User: The target, a plasmid stabilization protein from an unclassified Sphingomonas, offers a mostly helical face where leucines and an isoleucine lie among charged side chains. How can a nanobody cover the greasy part while accommodating the charges?

Target: MILRWSQTARDDLTDILLHIAADDPAMALRFIDGLTTVGEALLDAPRGYPIVDGIRAKNIRRRSYRGYGLYYRVMGERLTILRVLHGARDVHSLLDKNPATD

Starting nanobody: QVQLVETGGGLVQAGGSLRLSCAASGNGYRWLTSGWFRQAPGKQRELVAAILGDDITVYADSVKGRFTISRDNTKGSVYLQMNSLKPEDTAVYYCAAVLISEYGPASLYWGRGTQVTVSS

A model of the two together, with the target as the first chain:
């Protein structure tokens, strides 16, 4: 199984890193490393996390990390991380129209 | 104890290029998220570029298109290719990396810094 990060998820990671690094450079590296490590670990249990309810798109799953959600889909031998969003965001509208790079 | 060592700094004319290298003392560790920060006199330390898991790269807007971060996992080193240098790029450049060893937890390490001076 192959892990992929969508372009939108890469942009999300970039925004998160730059935001934290403005105030705390050491924390920025540690936090982003934690997020990417959790994303890689999805390959250990690709279907082990809950499917997101109440959205039009099917088979999107969510893994939480320190107030963020990693939103991903498994299709065949590919696991694609679609977004990395802060938990208070309206993920319904962000995910329903076009999960990145589908 | 692991120490990061930067090399490749120096004096260069505007429009020129430098390549910074960062290596860790010793062996037996894997590099996770790594990056370059810089600090000019009287300014806060700022992120220049980072390379994450799965080789995702991040750049500050001020260096995008001019600087390239890369990593050699075989040698355990991180590089910053700096092209089209401007006097505004003058700073002490610091390598930072999260390293993990087989027998210890992942930890964040900083280098001592290397001076980059860009003259007009």
């Amino acid at each position: 199984m192959i892990l992929r990060w969508s372009q939108t998820a890469r942009d999300d990671l970039t925004d998160i890193l730059l935001h934290i690094a403005a105030d705390d450079p050491a924390m920025a590296l540690r936090f982003i490393d934690g997020l990417t490590t959790v994303g890689e670990a999805l390959l250990d249990a690709p279907r082990g996390y809950p499917i997101v309810d109440g959205i039009r798109a099917k088979n999107i799953r969510r893994r939480s990390y320190r107030g963020y959600g990693l939103y991903y889909r498994v299709m065949g031998e590919r696991l694609t991380i679609l977004r990395v969003l802060h938990g208070a965001r309206d993920v319904h509208s962000l995910l329903d129209k076009n999960p990145a790079t589908d | 104890q692991v120490q990061l060592v930067e090399t490749g700094g120096g004096l260069v004319q505007a429009g020129g290029s430098l390549r910074l290298s960062c290596a860790a003392s010793g062996n037996g560790y894997r590099w996770l998220t790594s990056g370059w920060f810089r600090q000019a006199p009287g300014k806060q330390r700022e992120l220049v570029a980072a390379i994450l898991g799965d080789d995702i790269t991040v750049y500050a807007d001020s260096v995008k298109g001019r600087f390239t971060i890369s990593r050699d996992n075989t040698k355990g080193s991180v590089y910053l290719q700096m092209n089209s240098l401007k006097p505004e790029d003058t700073a002490v450049y610091y390598c930072a990396a999260v390293l993990i060893s087989e027998y210890g937890p992942a930890s964040l390490y900083w280098g001592r810094g290397t001076q980059v001076t860009v003259s007009s």

Expert: Binder framework residues Phe37, Leu47 and Trp110 cover target residues including Leu17, Pro25 and Leu29, while the CDR loops extend toward the charges. Numbering is sequential along each chain. Every structure and binding effect here comes from computation, not experiment.

User: Binder Leu108, in CDR3, rests against target Ala26, Leu29 and Arg30. Does L108K improve binding?

Expert: No, predicted binding declines sharply. The mutant has no reliable pose. Lysine probably suits this spot poorly, bringing charge to a nonpolar patch beside the positive target Arg30.

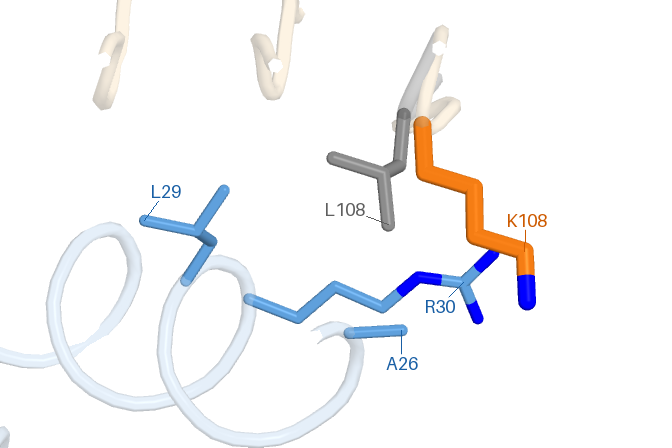
L108K overlaid on the parent pose near target Ala26, Leu29 and Arg30, with the old side chain gray, the new one orange and target residues blue. The close-ups each come from a single predicted structure, whose polar contacts are dashed; the text follows the consensus of the predictions, so the two can differ.

User: Binder Leu52, in CDR2, touches target Leu13, Ile32 and Thr36. What does L52Y do to the strength of the complex?

Expert: It greatly weakens the modelled complex. No trustworthy pose emerges, perhaps because a rigid ring with a hydroxyl fits this hydrophobic site badly.

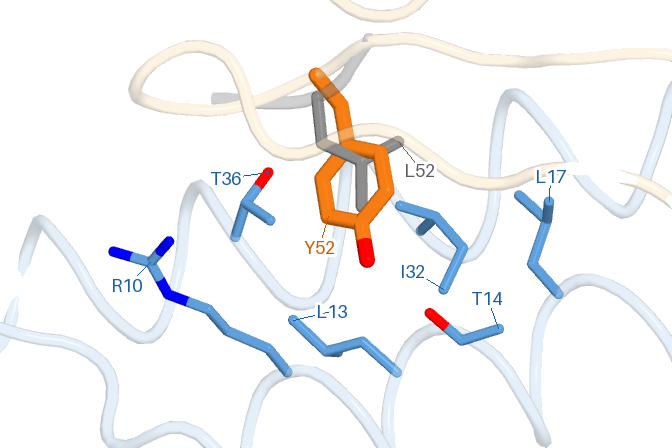
L52Y with target Leu13, Ile32 and Thr36.

User: Binder Ile56, also in CDR2, lies against target Trp5 and Arg10. Does I56R raise, lower or preserve binding?

Expert: It lowers predicted binding severely. With the pose uncertain, contacts cannot say why arginine fares poorly in this parent sequence.

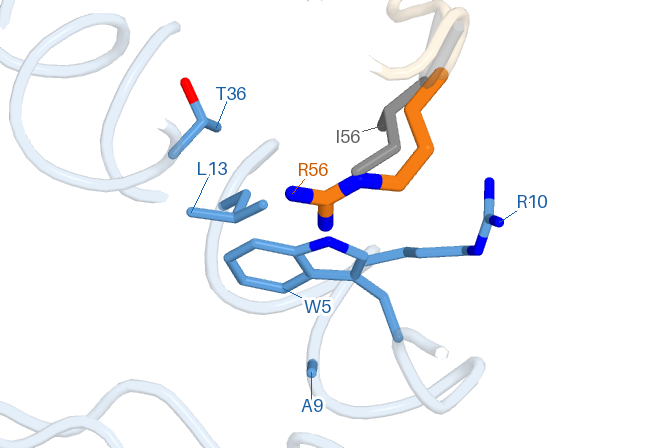
I56R overlaid on the parent pose near target Trp5 and Arg10.

User: Would L52I, at the leucine touching target Leu13, Ile32 and Thr36, leave binding unaffected?

Expert: No, predicted binding rises greatly, and this becomes the parent sequence. Ile52 keeps target Leu13 and Ile32 and trades Thr36 for Leu17, so its branching may fit the hydrophobic cluster better here. Binder Asp55 also gains a salt bridge to target Arg10, while binder Ile56 leaves target Trp5.

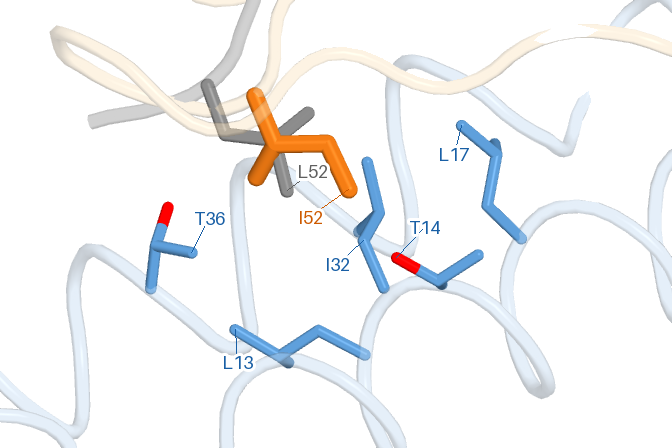
L52I among target Leu13, Leu17, Ile32 and Thr36.

User: Binder Val58, in CDR2, contacts target Thr14, Leu17 and Leu18. Does V58S bind better than the parent sequence?

Expert: No, computed binding declines. Ser58 hydrogen-bonds to target Thr14 but reaches neither leucine. The bond apparently cannot compensate for losing valine's branched shape.

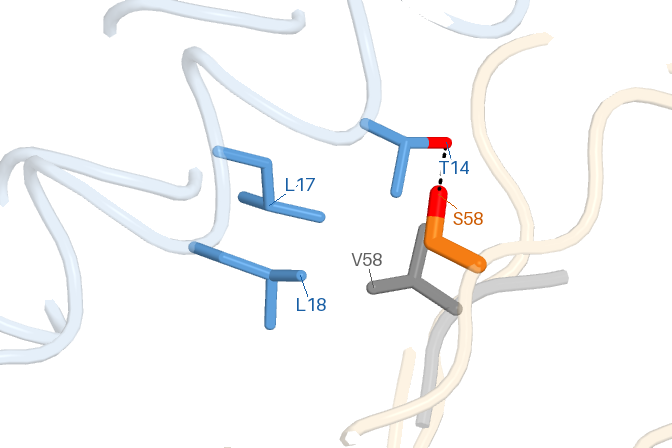
V58S beside target Thr14, Leu17 and Leu18.

User: Binder Gly35, in CDR1, has no lasting target contact. How does G35Y affect the complex?

Expert: It is predicted to weaken it drastically. The mutant finds no dependable pose, suggesting there is little room for a ring here.

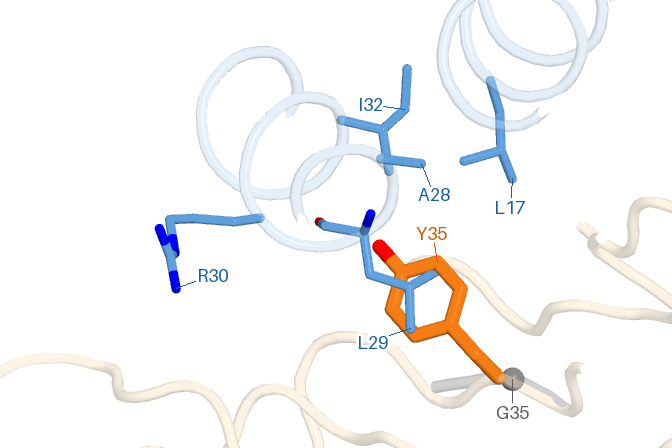
G35Y overlaid on the parent pose near target Leu17, Leu29 and Ile32.

User: Binder Leu32, in CDR1, leans on target Asp33. Is binding raised, lowered or preserved by L32K?

Expert: Raised, in the prediction, so L32K joins L52I in the parent sequence. Lys32 forms salt bridges with target Asp33 and Glu40 and a hydrogen bond with Thr37. A flexible cation plausibly suits this acidic patch better than leucine, which can pair with neither charge.

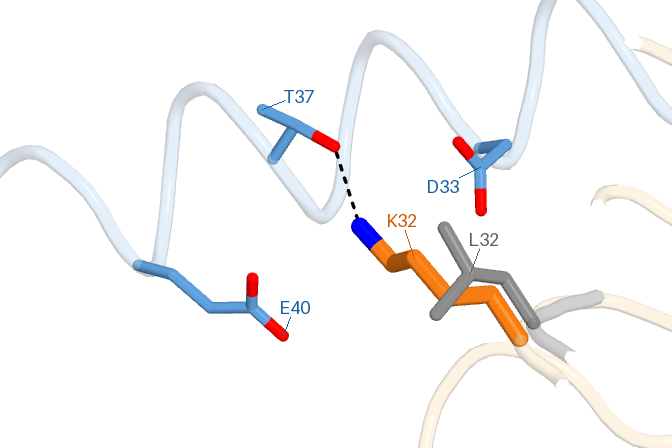
L32K with target Asp33, Thr37 and Glu40.

User: Binder Val98, in CDR3, also touches target Asp33. Is it true that V98P leaves binding unaffected?

Expert: Yes, essentially, in the model, and the parent sequence stays. Pro98 keeps that contact. Binder Lys32 loses its bonds to target Asp33 and Thr37, while binder Leu108 gains target Ala26 and Arg30, possibly offsetting the loss.

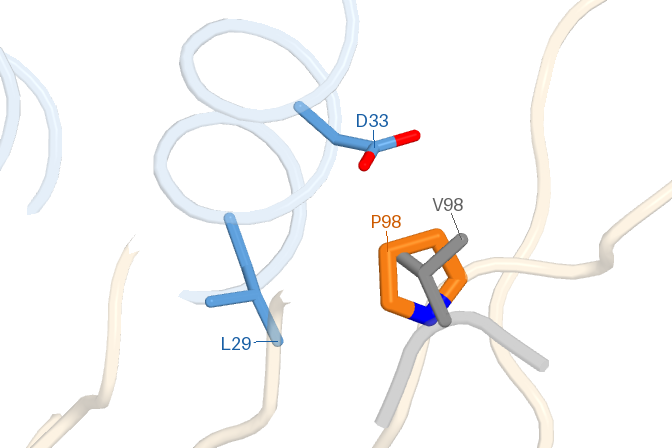
V98P near target Leu29 and Asp33.

User: Binder Gly35 only grazes target Leu29, and binder Val98 meets target Asp33. Does G35R/V98L improve binding?

Expert: No, predicted binding falls. The nanobody sits differently, with Arg35 contacting target Leu29 and pairing with Asp33, and Leu98 touching target Ile32. Added bulk may force the shift, but neither mutation can be blamed alone.

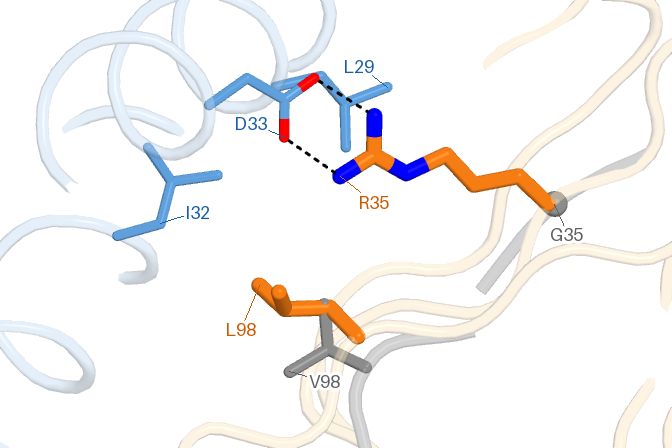
G35R/V98L near target Leu29, Ile32 and Asp33, with the old binder overlaid on the new pose.

User: What does V98I, at the valine beside target Asp33, do to the complex's strength?

Expert: Nothing notable is predicted, so valine remains. Ile98 adds target Arg30, and binder Leu108 and Trp110 gain packing. However, binder Lys32 loses target Glu40 and binder Thr33 loses target Asp33, so the changes may cancel.

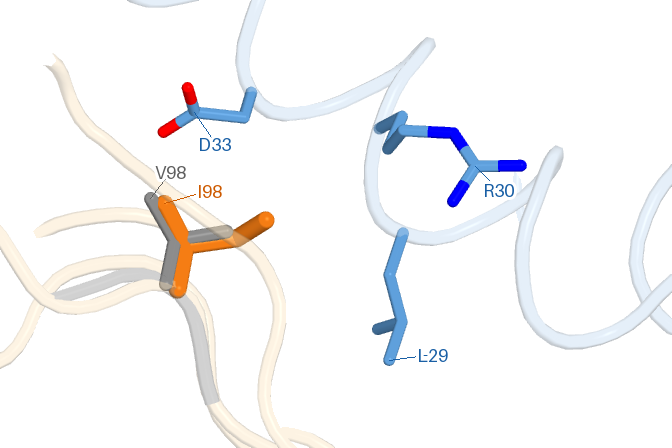
V98I near target Leu29, Arg30 and Asp33.

User: Binder Val58 sits against target Thr14, Leu17 and Leu18. Does V58L raise, lower or preserve binding?

Expert: It lowers computed binding steeply. Leu58 keeps target Thr14 and Leu17 but swaps Leu18 for Leu13. Greasiness seems insufficient: leucine is longer and branches farther from the backbone, which may spoil the fit.

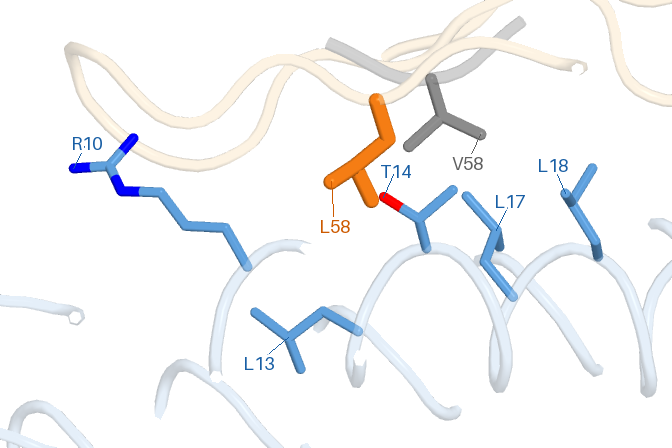
V58L with target Leu13, Thr14, Leu17 and Leu18.

User: Binder Ile52 contacts target Leu13, Leu17 and Ile32, and binder Val98 target Asp33. Would I52F/V98K leave binding unaffected?

Expert: No, modelled binding drops. Phe52 trades target Leu17 for Thr36. Lys98 pairs with target Asp33, but binder Lys32 loses that bridge and binder Asp55 loses target Arg10. Poor ring fit or competition between the lysines could be responsible.

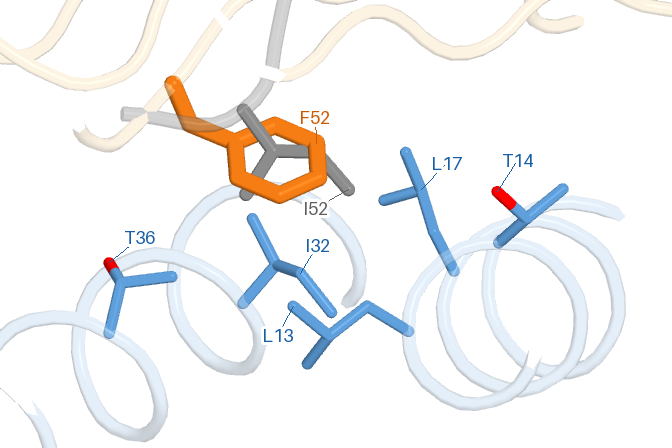
The I52F mutation with target Leu13, Leu17, Ile32 and Thr36.

User: Binder Ile52 touches target Leu13, Leu17 and Ile32, whereas binder Ser107, in CDR3, makes no steady contact. Does I52L/S107K improve binding?

Expert: No, predicted binding is on a par, and the parent sequence stands. Leu52 exchanges target Leu17 for Thr36, and Lys107 finds no partner. The contacts do not explain why leucine now does as well, so isoleucine's advantage may depend on the surrounding sequence.

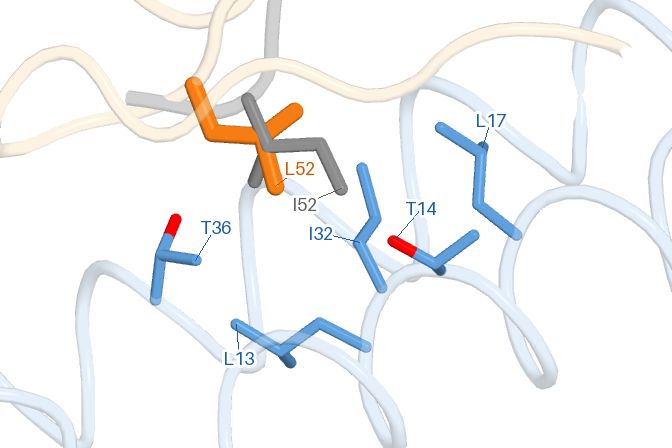
The I52L mutation with target Leu13, Leu17, Ile32 and Thr36.

User: Binder Ser34, in CDR1, just brushes target Leu29. What does S34R do to the complex?

Expert: It weakens it, by the calculation. Arg34 makes no persistent target contact, and the contacts offer no clear cause for the decline.

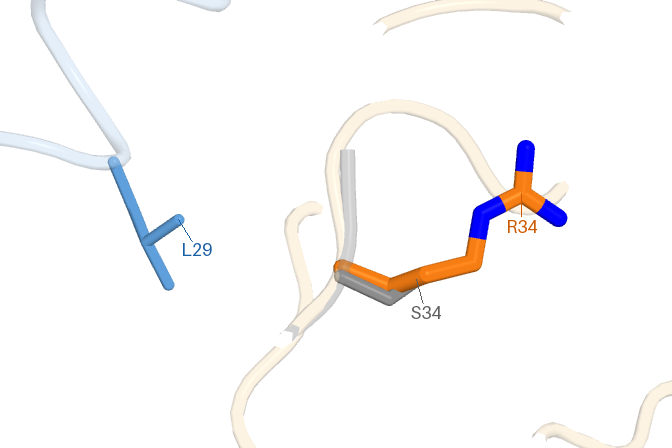
S34R near target Leu29.

User: Binder Asp55, in CDR2, forms a salt bridge with target Arg10. Does D55M raise, lower or preserve binding?

Expert: It roughly preserves predicted binding, and is not carried forward. Met55 lies against target Trp5 and Thr36, so nonpolar packing can apparently stand in for the salt bridge.

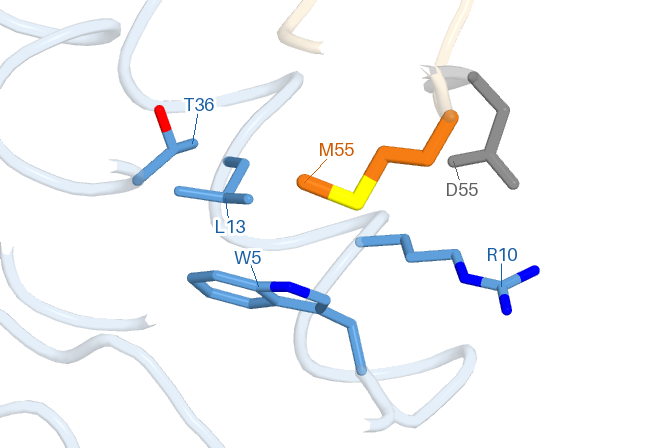
D55M with target Trp5, Arg10 and Thr36.

User: Would V58T, replacing the valine against target Thr14, Leu17 and Leu18, leave binding unaffected?

Expert: Yes, it is expected to change little, and valine stays. Thr58 touches only target Thr14. Serine also loses both leucines yet fares worse, suggesting that the compact beta-branched shape shared by threonine and valine matters more than those contacts.

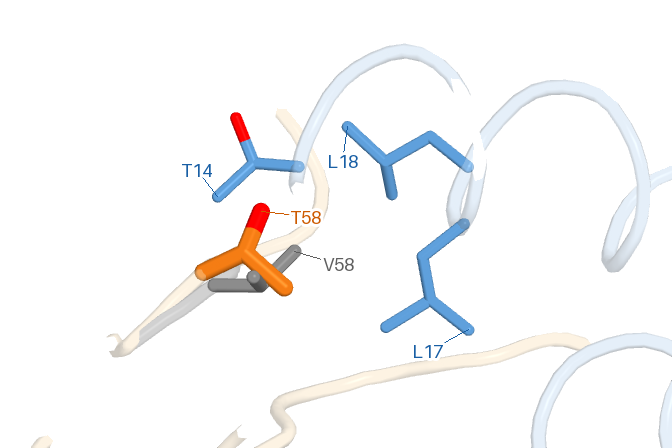
V58T beside target Thr14, Leu17 and Leu18.

User: Binder Thr33, in CDR1, touches target Leu29 and hydrogen-bonds to Asp33. Does T33R improve binding?

Expert: No, computed binding is comparable, so threonine remains. Arg33 bridges to target Asp33 and Glu40 and hydrogen-bonds to Thr36 and Thr37. But binder Lys32 loses target Glu40, and binder Ile52 and Asp55 lose target Leu17 and Arg10, respectively. The arginine seems to redistribute interactions without net benefit.

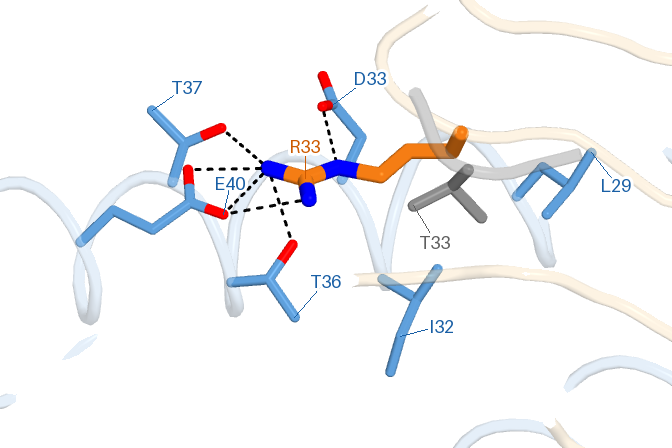
T33R with target Asp33, Thr36, Thr37 and Glu40.

User: Binder Asp55 pairs with target Arg10, which binder Ile56 also touches. What does D55Y/I56R do to the complex's strength?

Expert: It strengthens the predicted complex, and both mutations enter the parent sequence. Tyr55 lies against target Trp5, Thr36 and Glu40, hydrogen-bonding to the glutamate. Arg56 keeps target Arg10 and forms a salt bridge with Asp11. Since I56R alone does badly in the starting sequence, arginine probably depends on its context, whether Tyr55 or the earlier mutations. Neither new residue can take sole credit.

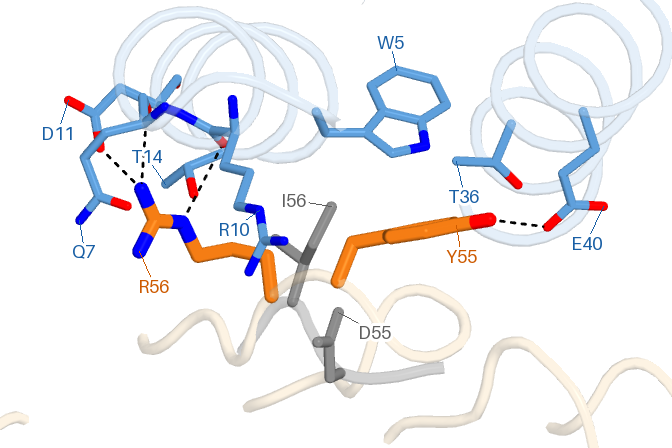
D55Y/I56R with target Trp5, Arg10, Asp11, Thr36 and Glu40.

User: In CDR3, binder Ala97 has no regular contact and binder Val98 touches target Asp33. Does A97I/V98R raise, lower or preserve binding?

Expert: It lowers predicted binding greatly. Ile97 stays off the target. Arg98 contacts target Leu29 and Arg30 and pairs with Asp33, while binder Lys32 loses that bridge. Competition for the aspartate or crowding by Ile97 could contribute.

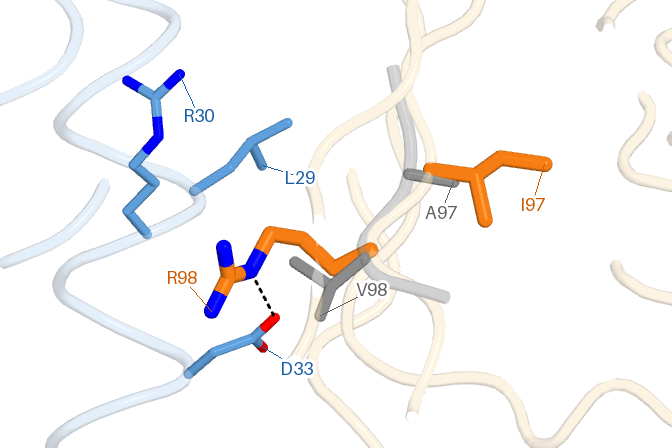
A97I/V98R near target Leu29, Arg30 and Asp33.

User: Which design is best overall, and what does this target want?

Expert: The best carries L32K/L52I/D55Y/I56R, with a confidently modelled interface and far better predicted binding than the start.

Final nanobody: QVQLVETGGGLVQAGGSLRLSCAASGNGYRWKTSGWFRQAPGKQRELVAAIIGDYRTVYADSVKGRFTISRDNTKGSVYLQMNSLKPEDTAVYYCAAVLISEYGPASLYWGRGTQVTVSS

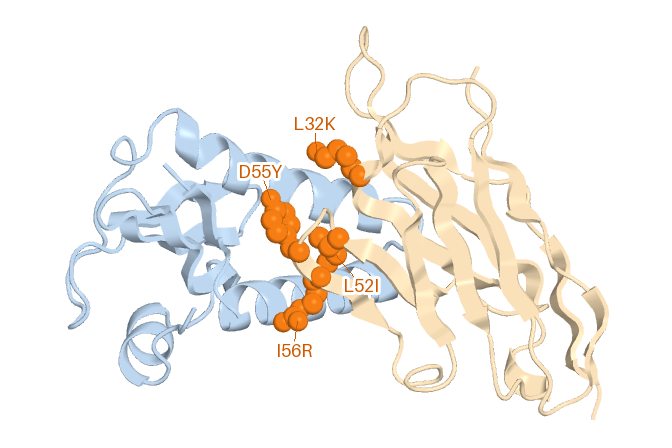
The final complex, with the target pale blue, the binder pale orange and side chains that differ from the start as orange spheres.

The predictions favor a closely fitted hydrophobic center. Binder position 52 suits an aliphatic residue, preferably isoleucine, against target Leu13, Leu17 and Ile32. Position 58 suits valine or threonine beside target Thr14, and position 108 favors leucine over lysine by target Leu29 and Arg30. Binder Phe37, Leu47 and Trp110 supply further packing, though no mutant tests them.

Around that center, they favor binder Lys32 at the acidic patch around target Asp33, and binder Tyr55 together with Arg56, reaching target Trp5, Glu40 and Asp11.

They disfavor rings at binder position 52, serine or leucine at 58, and bulky residues at 34 or 35. Position 98 tolerates valine, isoleucine or proline. Once binder Lys32 is present, no mutant that aims another cation at target Asp33 improves predicted binding.